# Substitutions in a minibinder against a bacterial protein

The target was a bacterial phosphomevalonate dehydratase small subunit-like domain-containing protein.

Target sequence: MTRTLVKVLHGRSLNGGVAEGYAMLCPNSIAGWAGVDEKTGTIIERGHVHEGESIKDRILVMSGSKGSVGWSCHFYATKISGTAAAGWILKKIDSRIGVAMVMLGAPAVCDLEEDPFAAVQDNDWVKIDQGTVEIWR

Starting binder sequence: SEEKAMKALRFLIEYIRENDEISDDDIDELIFVARRVIERTKDPELKRLLYRILRYPSTDEKEIRKILEEIRRKYFDN

The two are predicted to dock like this:
Amino acid sequence: MTRTLVKVLHGRSLNGGVAEGYAMLCPNSIAGWAGVDEKTGTIIERGHVHEGESIKDRILVMSGSKGSVGWSCHFYATKISGTAAAGWILKKIDSRIGVAMVMLGAPAVCDLEEDPFAAVQDNDWVKIDQGTVEIWR
Amino acid sequence: SEEKAMKALRFLIEYIRENDEISDDDIDELIFVARRVIERTKDPELKRLLYRILRYPSTDEKEIRKILEEIRRKYFDN
Repeated sequence: MTRTLVKVLHGRSLNGGVAEGYAMLCPNSIAGWAGVDEKTGTIIERGHVHEGESIKDRILVMSGSKGSVGWSCHFYATKISGTAAAGWILKKIDSRIGVAMVMLGAPAVCDLEEDPFAAVQDNDWVKIDQGTVEIWR
Repeated sequence: SEEKAMKALRFLIEYIRENDEISDDDIDELIFVARRVIERTKDPELKRLLYRILRYPSTDEKEIRKILEEIRRKYFDN
């Protein structure tokens, strides 16, 4: 079960910092309201491809935000509860995502050289170091 | 922390400046951030400006843009 480095990508760091963890691909984002149980980090959004899995300590790959009221507030609550993702790779930045990333303060990268959904697979080991993303498979 | 809340406020100010419309989602995020700053800052002028934002929809979009520009100039302009 030895992983090898399959790709290194460069993008723009939103918060700086270093994080690593298993990738979780969320091409349809995660709903803000009733999307995550903040106390466990568990995705409770019905029909979500990762329903029942926890975001805790994962590297989330996300296309953007979705859903309704309080998107950033719900993900900020995961930080307060100690269940937040370790880091974020983002295809689009909107007000919900931007506020969430700043308030979370977690390592977060956007504007990658390549579509992150083409480069990263679920459960790849991903390392974020400032704006650099390493993908280990 | 006040630093993170102010950084989030800076992000929203710049995001809203770059967009022709302020969506309901943008307002929700702005209200969330404004409350975080109000809770943490000791600056009474900043609090008064942010409290005016919290009066939305009485404080309409045009007035919100004026308030955000004043905050940008006073706190984020180099």

All structures and binding outcomes here are a model's predictions, not measurements.

1. The verdict on the D25E, E29L variant was far weaker predicted binding than the parent sequence, here the starting binder. On binder helix 2, Asp25 had formed a salt bridge with target Arg96, while Glu29 had hydrogen-bonded to the backbone and side chain of target Ser72. Leucine's side chain cannot make such bonds, and a longer acid at position 25 may have strained the salt bridge, but the variant could not be placed reliably on the target.

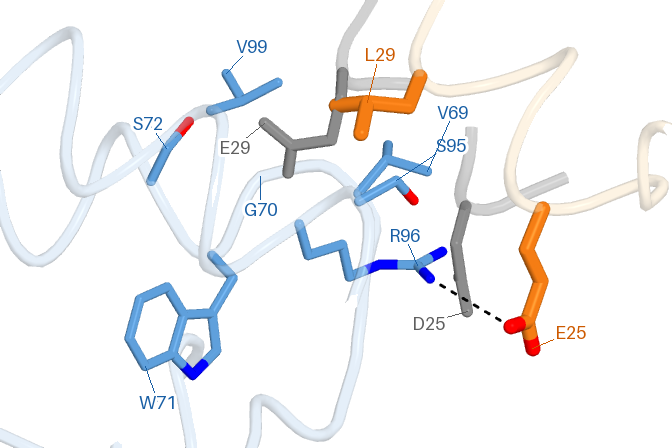
E29L and D25E near target Ser72, Ser95 and Arg96, with old side chains in gray, new ones in orange and target residues in blue. Dashes in these pictures mark polar contacts in a single prediction; a bond that most other predictions lack is treated as absent in the text.

2. With A8Q, E29Q and F32Y, the binder was predicted to bind far less tightly than the parent sequence. Gln8, on helix 1, traded target Met103 for Val99. Gln29 hydrogen-bonded to the backbone of target Val69 instead of Ser72, and Tyr32, on helix 2, lay against target Gly70 instead of Cys73, Tyr76 and Val99. Polar groups at binder positions 8 and 32 probably suited this largely nonpolar surface poorly.

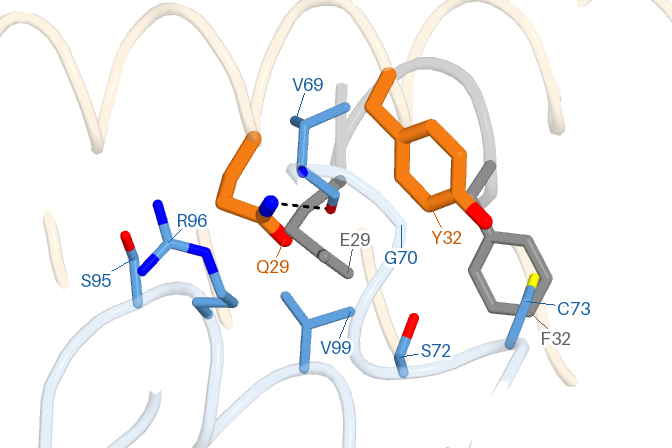
E29Q and F32Y beside target Val69, Gly70, Ser72 and Cys73.

3. Introducing Y15W and R36N raised predicted binding, and both substitutions entered the parent sequence. Trp15, on helix 1, kept the tyrosine's contacts with target Asp94 and Ser95, and Asn36, on helix 2, still met target Met103. Binder Phe32 gained target Ser72 and Met103, and binder Arg40 hydrogen-bonded to target Tyr76, although binder Phe11 and Leu12 lost some packing. The broader ring or the shorter, neutral side chain may have let the helices settle better, but neither was tested alone.

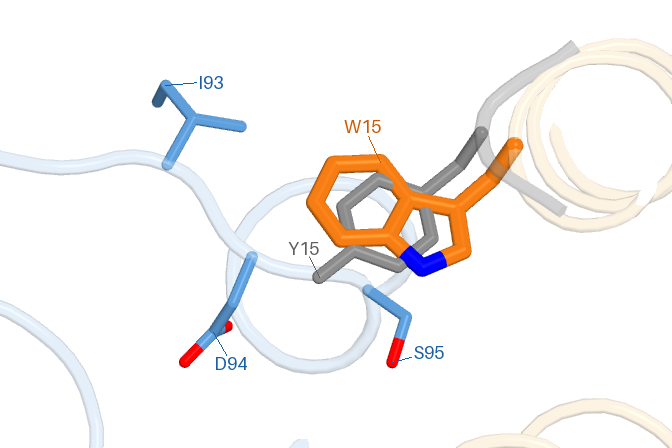
Y15W beside target Ile93, Asp94 and Ser95.

4. When K4Q, K7W and A8V were introduced into the new parent sequence, predicted binding was greatly weakened. On helix 1, Lys4 had sat near target Lys79, Lys7 against target Val102, and Ala8 against both Val102 and Met103. No dependable bound arrangement emerged, so crowding around target Val102 by the bulkier side chains was only a possible explanation.

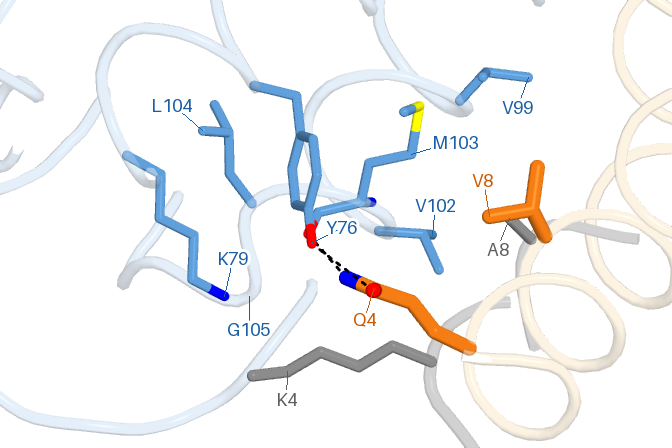
K4Q and A8V near target Lys79, Val102 and Met103.

5. K4M, D28N and E29V on the binder sent predicted binding far below that of the parent sequence. Met4 found nonpolar partners in target Tyr76 and Met103, and Asn28, on helix 2, only grazed the target, as the aspartate had. Val29, however, rested on target Val69 without the hydrogen bonds to Ser72, and binder Ala8 and Asp25 lost their packing. These losses apparently outweighed anything the methionine added.

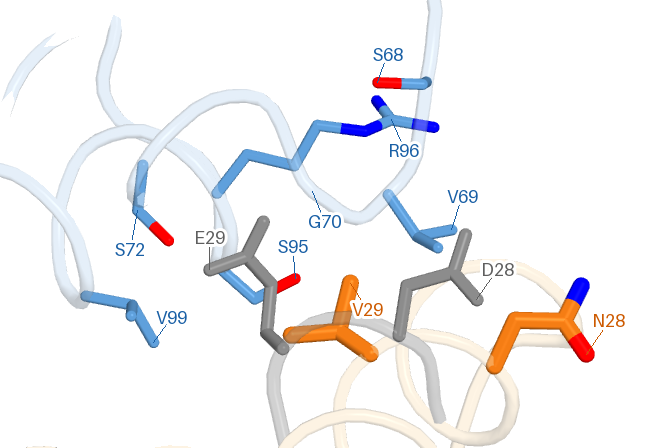
E29V and D28N near target Val69, Gly70 and Ser72.

6. A5E, F11W and N36D rendered the binder about as potent in predicted binding as the parent sequence, which was retained. On helix 1, Phe11 had covered target Ser95, Gly98 and Val99; the larger Trp11 reached target Ile93 and Val102 but gave up Val99. Glu5 and Asp36 made no lasting contact, whereas Ala5 had brushed target Met103 and Asn36 had rested against it. Gains and losses may simply have cancelled.

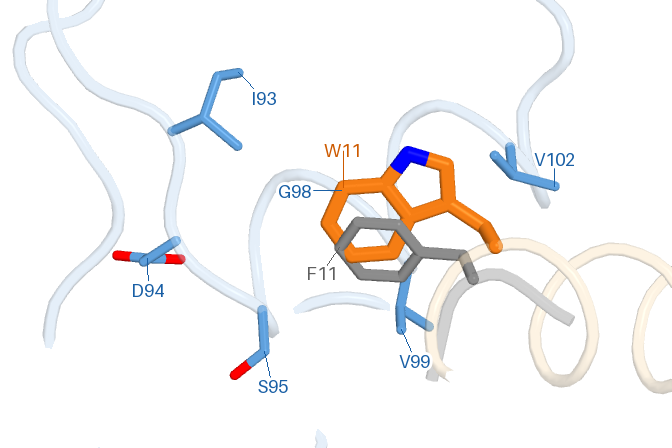
F11W among target Ile93, Ser95, Gly98, Val99 and Val102.

7. For the F11W, D60S variant, the prediction was weaker binding than the parent sequence. Trp11 made the same contacts as in the previous variant, and binder loop position 60 had no stable target contact before or after. This time binder Glu29 lost its hydrogen bond to the backbone of target Ser72, and binder Phe32 also parted from that serine. A looser hold there could explain the drop, though the contacts did not reveal which substitution caused it.

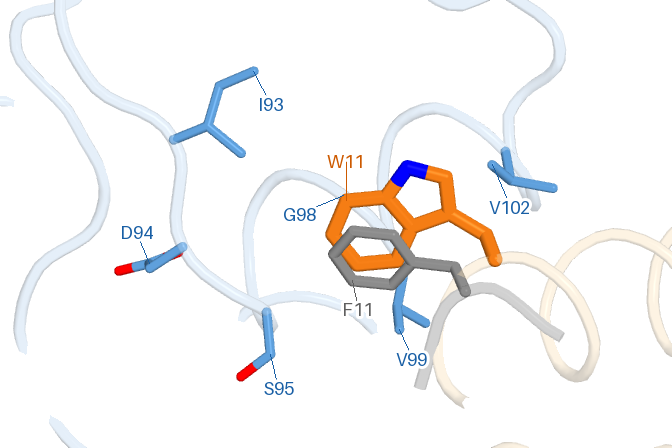
F11W beside target Ile93, Ser95, Gly98 and Val102.

8. With K4I, K62R and R65F, the binder was predicted to bind more tightly, and all three substitutions joined the parent sequence. Lys4 had held a positive charge close to target Lys79, whereas Ile4 lay against target Met103. Binder Trp15 also reached target Ile93, while binder Arg40 lost its hydrogen bond to target Tyr76. Exchanging repulsion for nonpolar packing was a plausible reason for the gain. Positions 62 and 65, on helix 4, made no persistent target contact, but an indirect contribution could not be excluded.

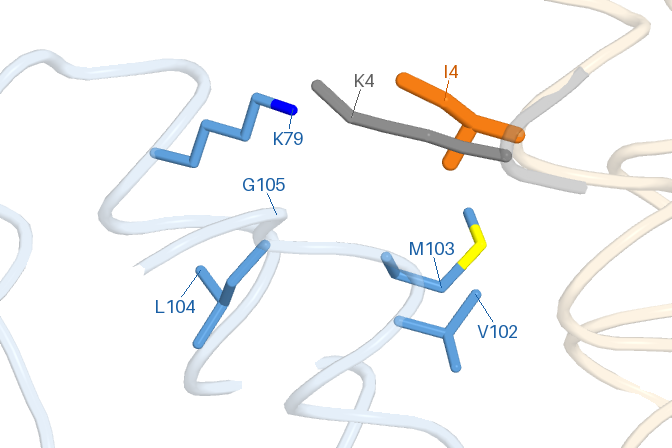
K4I near target Lys79, Val102 and Met103.

9. Introducing I4Y and E29Y sharply lowered predicted binding relative to the updated parent sequence. The variant had no trustworthy placement on the target. Ile4 had fitted against target Met103, and Glu29 had reached target Ser72 while lying along Arg96 and Val99. Rigid aromatic rings may have been too bulky here, and a tyrosine hydroxyl is a poor stand-in for a carboxylate.

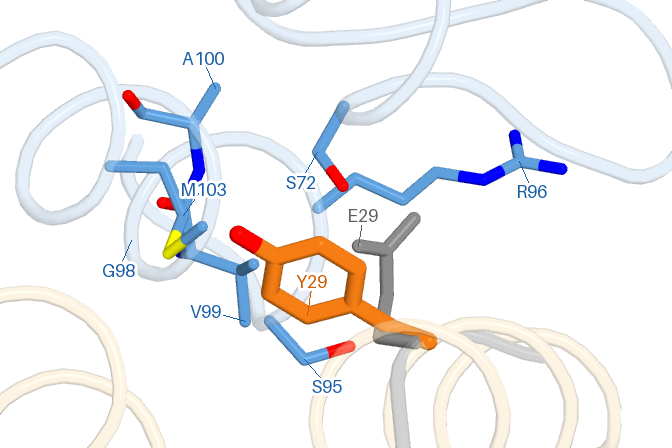
E29Y, with the variant laid onto the parent's pose, near target Ser72, Arg96 and Val99.

10. When F11M, L12M and V33M were introduced into the parent sequence, modelled binding fell steeply. Phe11 and Leu12 on helix 1 and Val33 on helix 2 had all converged on target Val99. The new complex was too uncertain to read contacts from. Methionine is also nonpolar but more flexible, which suggested that this cluster depended on shape as well as hydrophobicity.

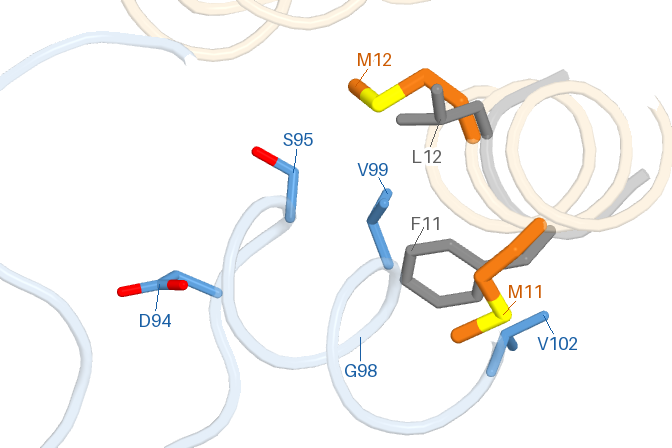
F11M and L12M beside target Ser95, Gly98 and Val99.

11. A5G and W15N on the binder brought predicted binding far down from the parent sequence. Gly5 skimmed target Met103 much as alanine had, but Asn15 only brushed target Ser95, where tryptophan had spanned Ile93, Asp94 and Ser95. Binder Glu29 lost its bond to the backbone of target Ser72, and binder Phe32 lost that serine too. Removing the broad ring probably cost packing, and glycine may also have destabilized helix 1.

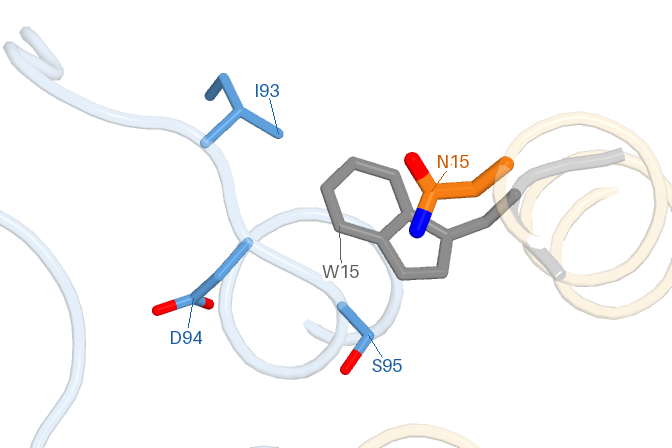
W15N beside target Ile93, Asp94 and Ser95.

12. I4V, F11Y and V33L rendered the binder much less potent in predicted binding than the parent sequence. Val4 and Leu33 kept their respective target partners, Met103 and Val99, but Tyr11 exchanged target Ser95 and Val99 for Val102. Binder Phe32 lost target Ser72 and Tyr76, and binder Glu29 lost its backbone hydrogen bond. The added hydroxyl or the larger leucine may have shifted the helices, and a new salt bridge from binder Asp28 to target Arg96 did not compensate.

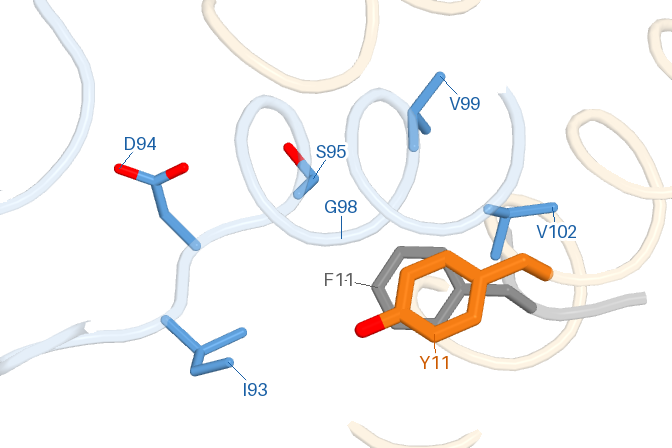
F11Y among target Ser95, Gly98, Val99 and Val102.

13. The A8I, E29V variant came out far below the parent sequence in predicted binding. Ile8 added target Val99 to the alanine's contacts, but binder Leu12 lost that same residue, as though displaced. Val29 touched target Ser95 and Arg96 without bonding to Ser72, and binder Asp25 no longer lay against target Arg96. Extra nonpolar bulk seemed a poor exchange for the original fit and hydrogen bonds.

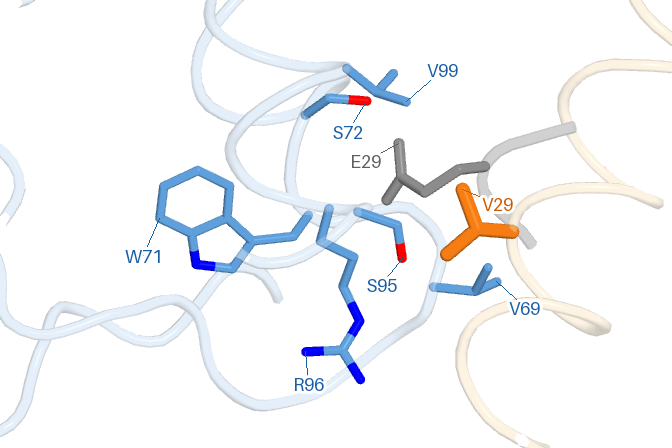
E29V near target Ser72, Ser95 and Arg96.

14. With L12V, E29R and N36M, the binder was expected to bind far less tightly than the parent sequence. Its position on the target remained unresolved. Arg29 put a positive charge where glutamate had bonded to target Ser72 beside the positive Arg96, a likely mismatch. The shorter Val12 may also have fallen short of target Val99, while the effect of replacing Asn36 next to target Met103 was unclear.

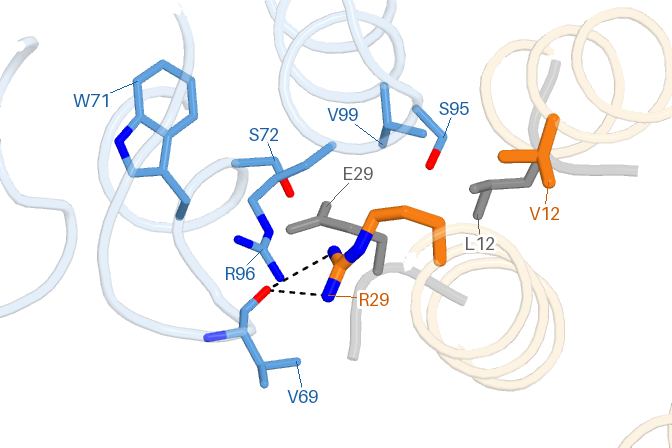
E29R and L12V near target Ser72, Arg96 and Val99.

15. Introducing A5I, F11L and D26N into the parent sequence greatly lowered predicted binding. No convincing complex was obtained, leaving only the old contacts as clues. Leucine lacked the flat ring that Phe11 had laid over target Gly98, and Asn26 removed the charge from a helix 2 residue that had hydrogen-bonded to target Ser95. Either could have mattered, as could the bulk of Ile5 near target Met103.

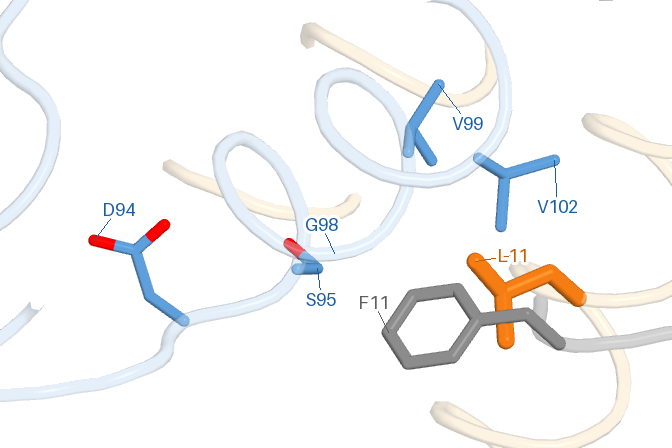
F11L beside target Ser95, Gly98 and Val99.

16. When F11I, F32L and N36R were introduced into the parent sequence, computed binding was severely weakened. The new contacts could not be assigned with confidence. Phe11 had covered target Ser95, Gly98 and Val99, and Phe32 had nestled among target Ser72, Cys73, Tyr76, Val99 and Met103. Smaller aliphatic side chains probably filled these sites less well. N36R also restored the starting arginine beside target Met103, with an effect that could not be separated.

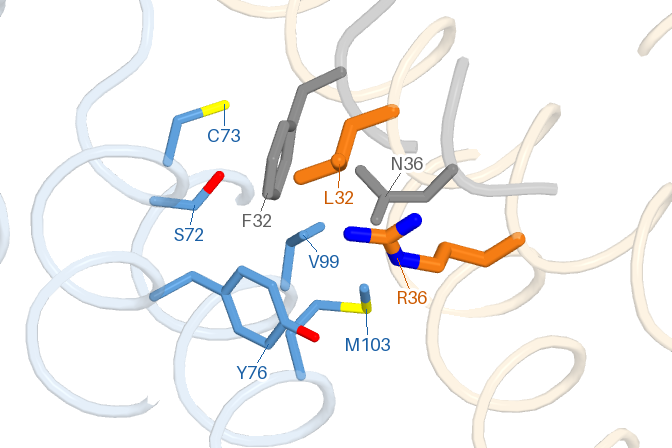
F32L and N36R near target Cys73, Tyr76, Val99 and Met103.

The best design overall was variant 8, which carried K4I, Y15W, R36N, K62R and R65F. It was predicted to bind far better than the starting binder, through a confidently modelled interface.

Final binder sequence: SEEIAMKALRFLIEWIRENDEISDDDIDELIFVARNVIERTKDPELKRLLYRILRYPSTDEREIFKILEEIRRKYFDN

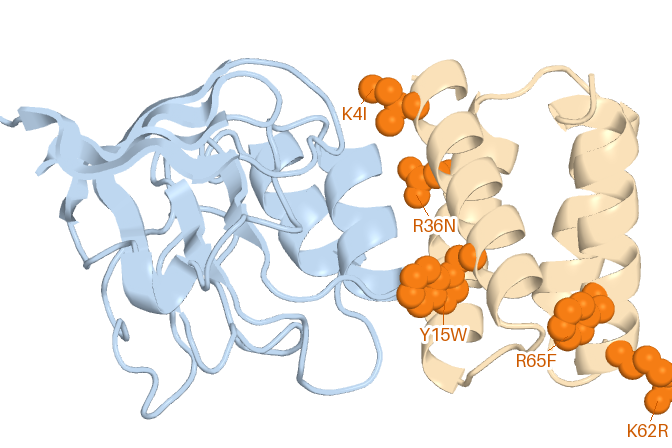
The final complex, with the target in pale blue, the binder in pale orange and side chains that differ from the start as orange spheres.

The predictions favored a binder whose first two helices enclosed the nonpolar patch formed by target Val99, Val102 and Met103. Binder Phe11 and Phe32 supplied aromatic rings, supported by a small Ala8, aliphatic Leu12 and Val33, and Lys7 lying against target Val102. The favored polar anchors were binder Glu29 at target Ser72, binder Asp25 at target Arg96, and binder Asp26 at target Ser95. At the binder's edges, the improved variants had a broad ring at position 15, a short neutral side chain at 36 and isoleucine at 4, although each arrived with other substitutions.

The predictions disfavored every variant that replaced binder Glu29, even with glutamine. The same held for those that enlarged Ala8, replaced Phe32, or removed the ring at position 11 or 15, and larger rings at position 11 brought no gain. Because substitutions always came in groups, these were trends rather than isolated effects. Together they favored keeping the aromatic core and the hydrogen bonds to target Ser72 intact while refining the rim of the interface.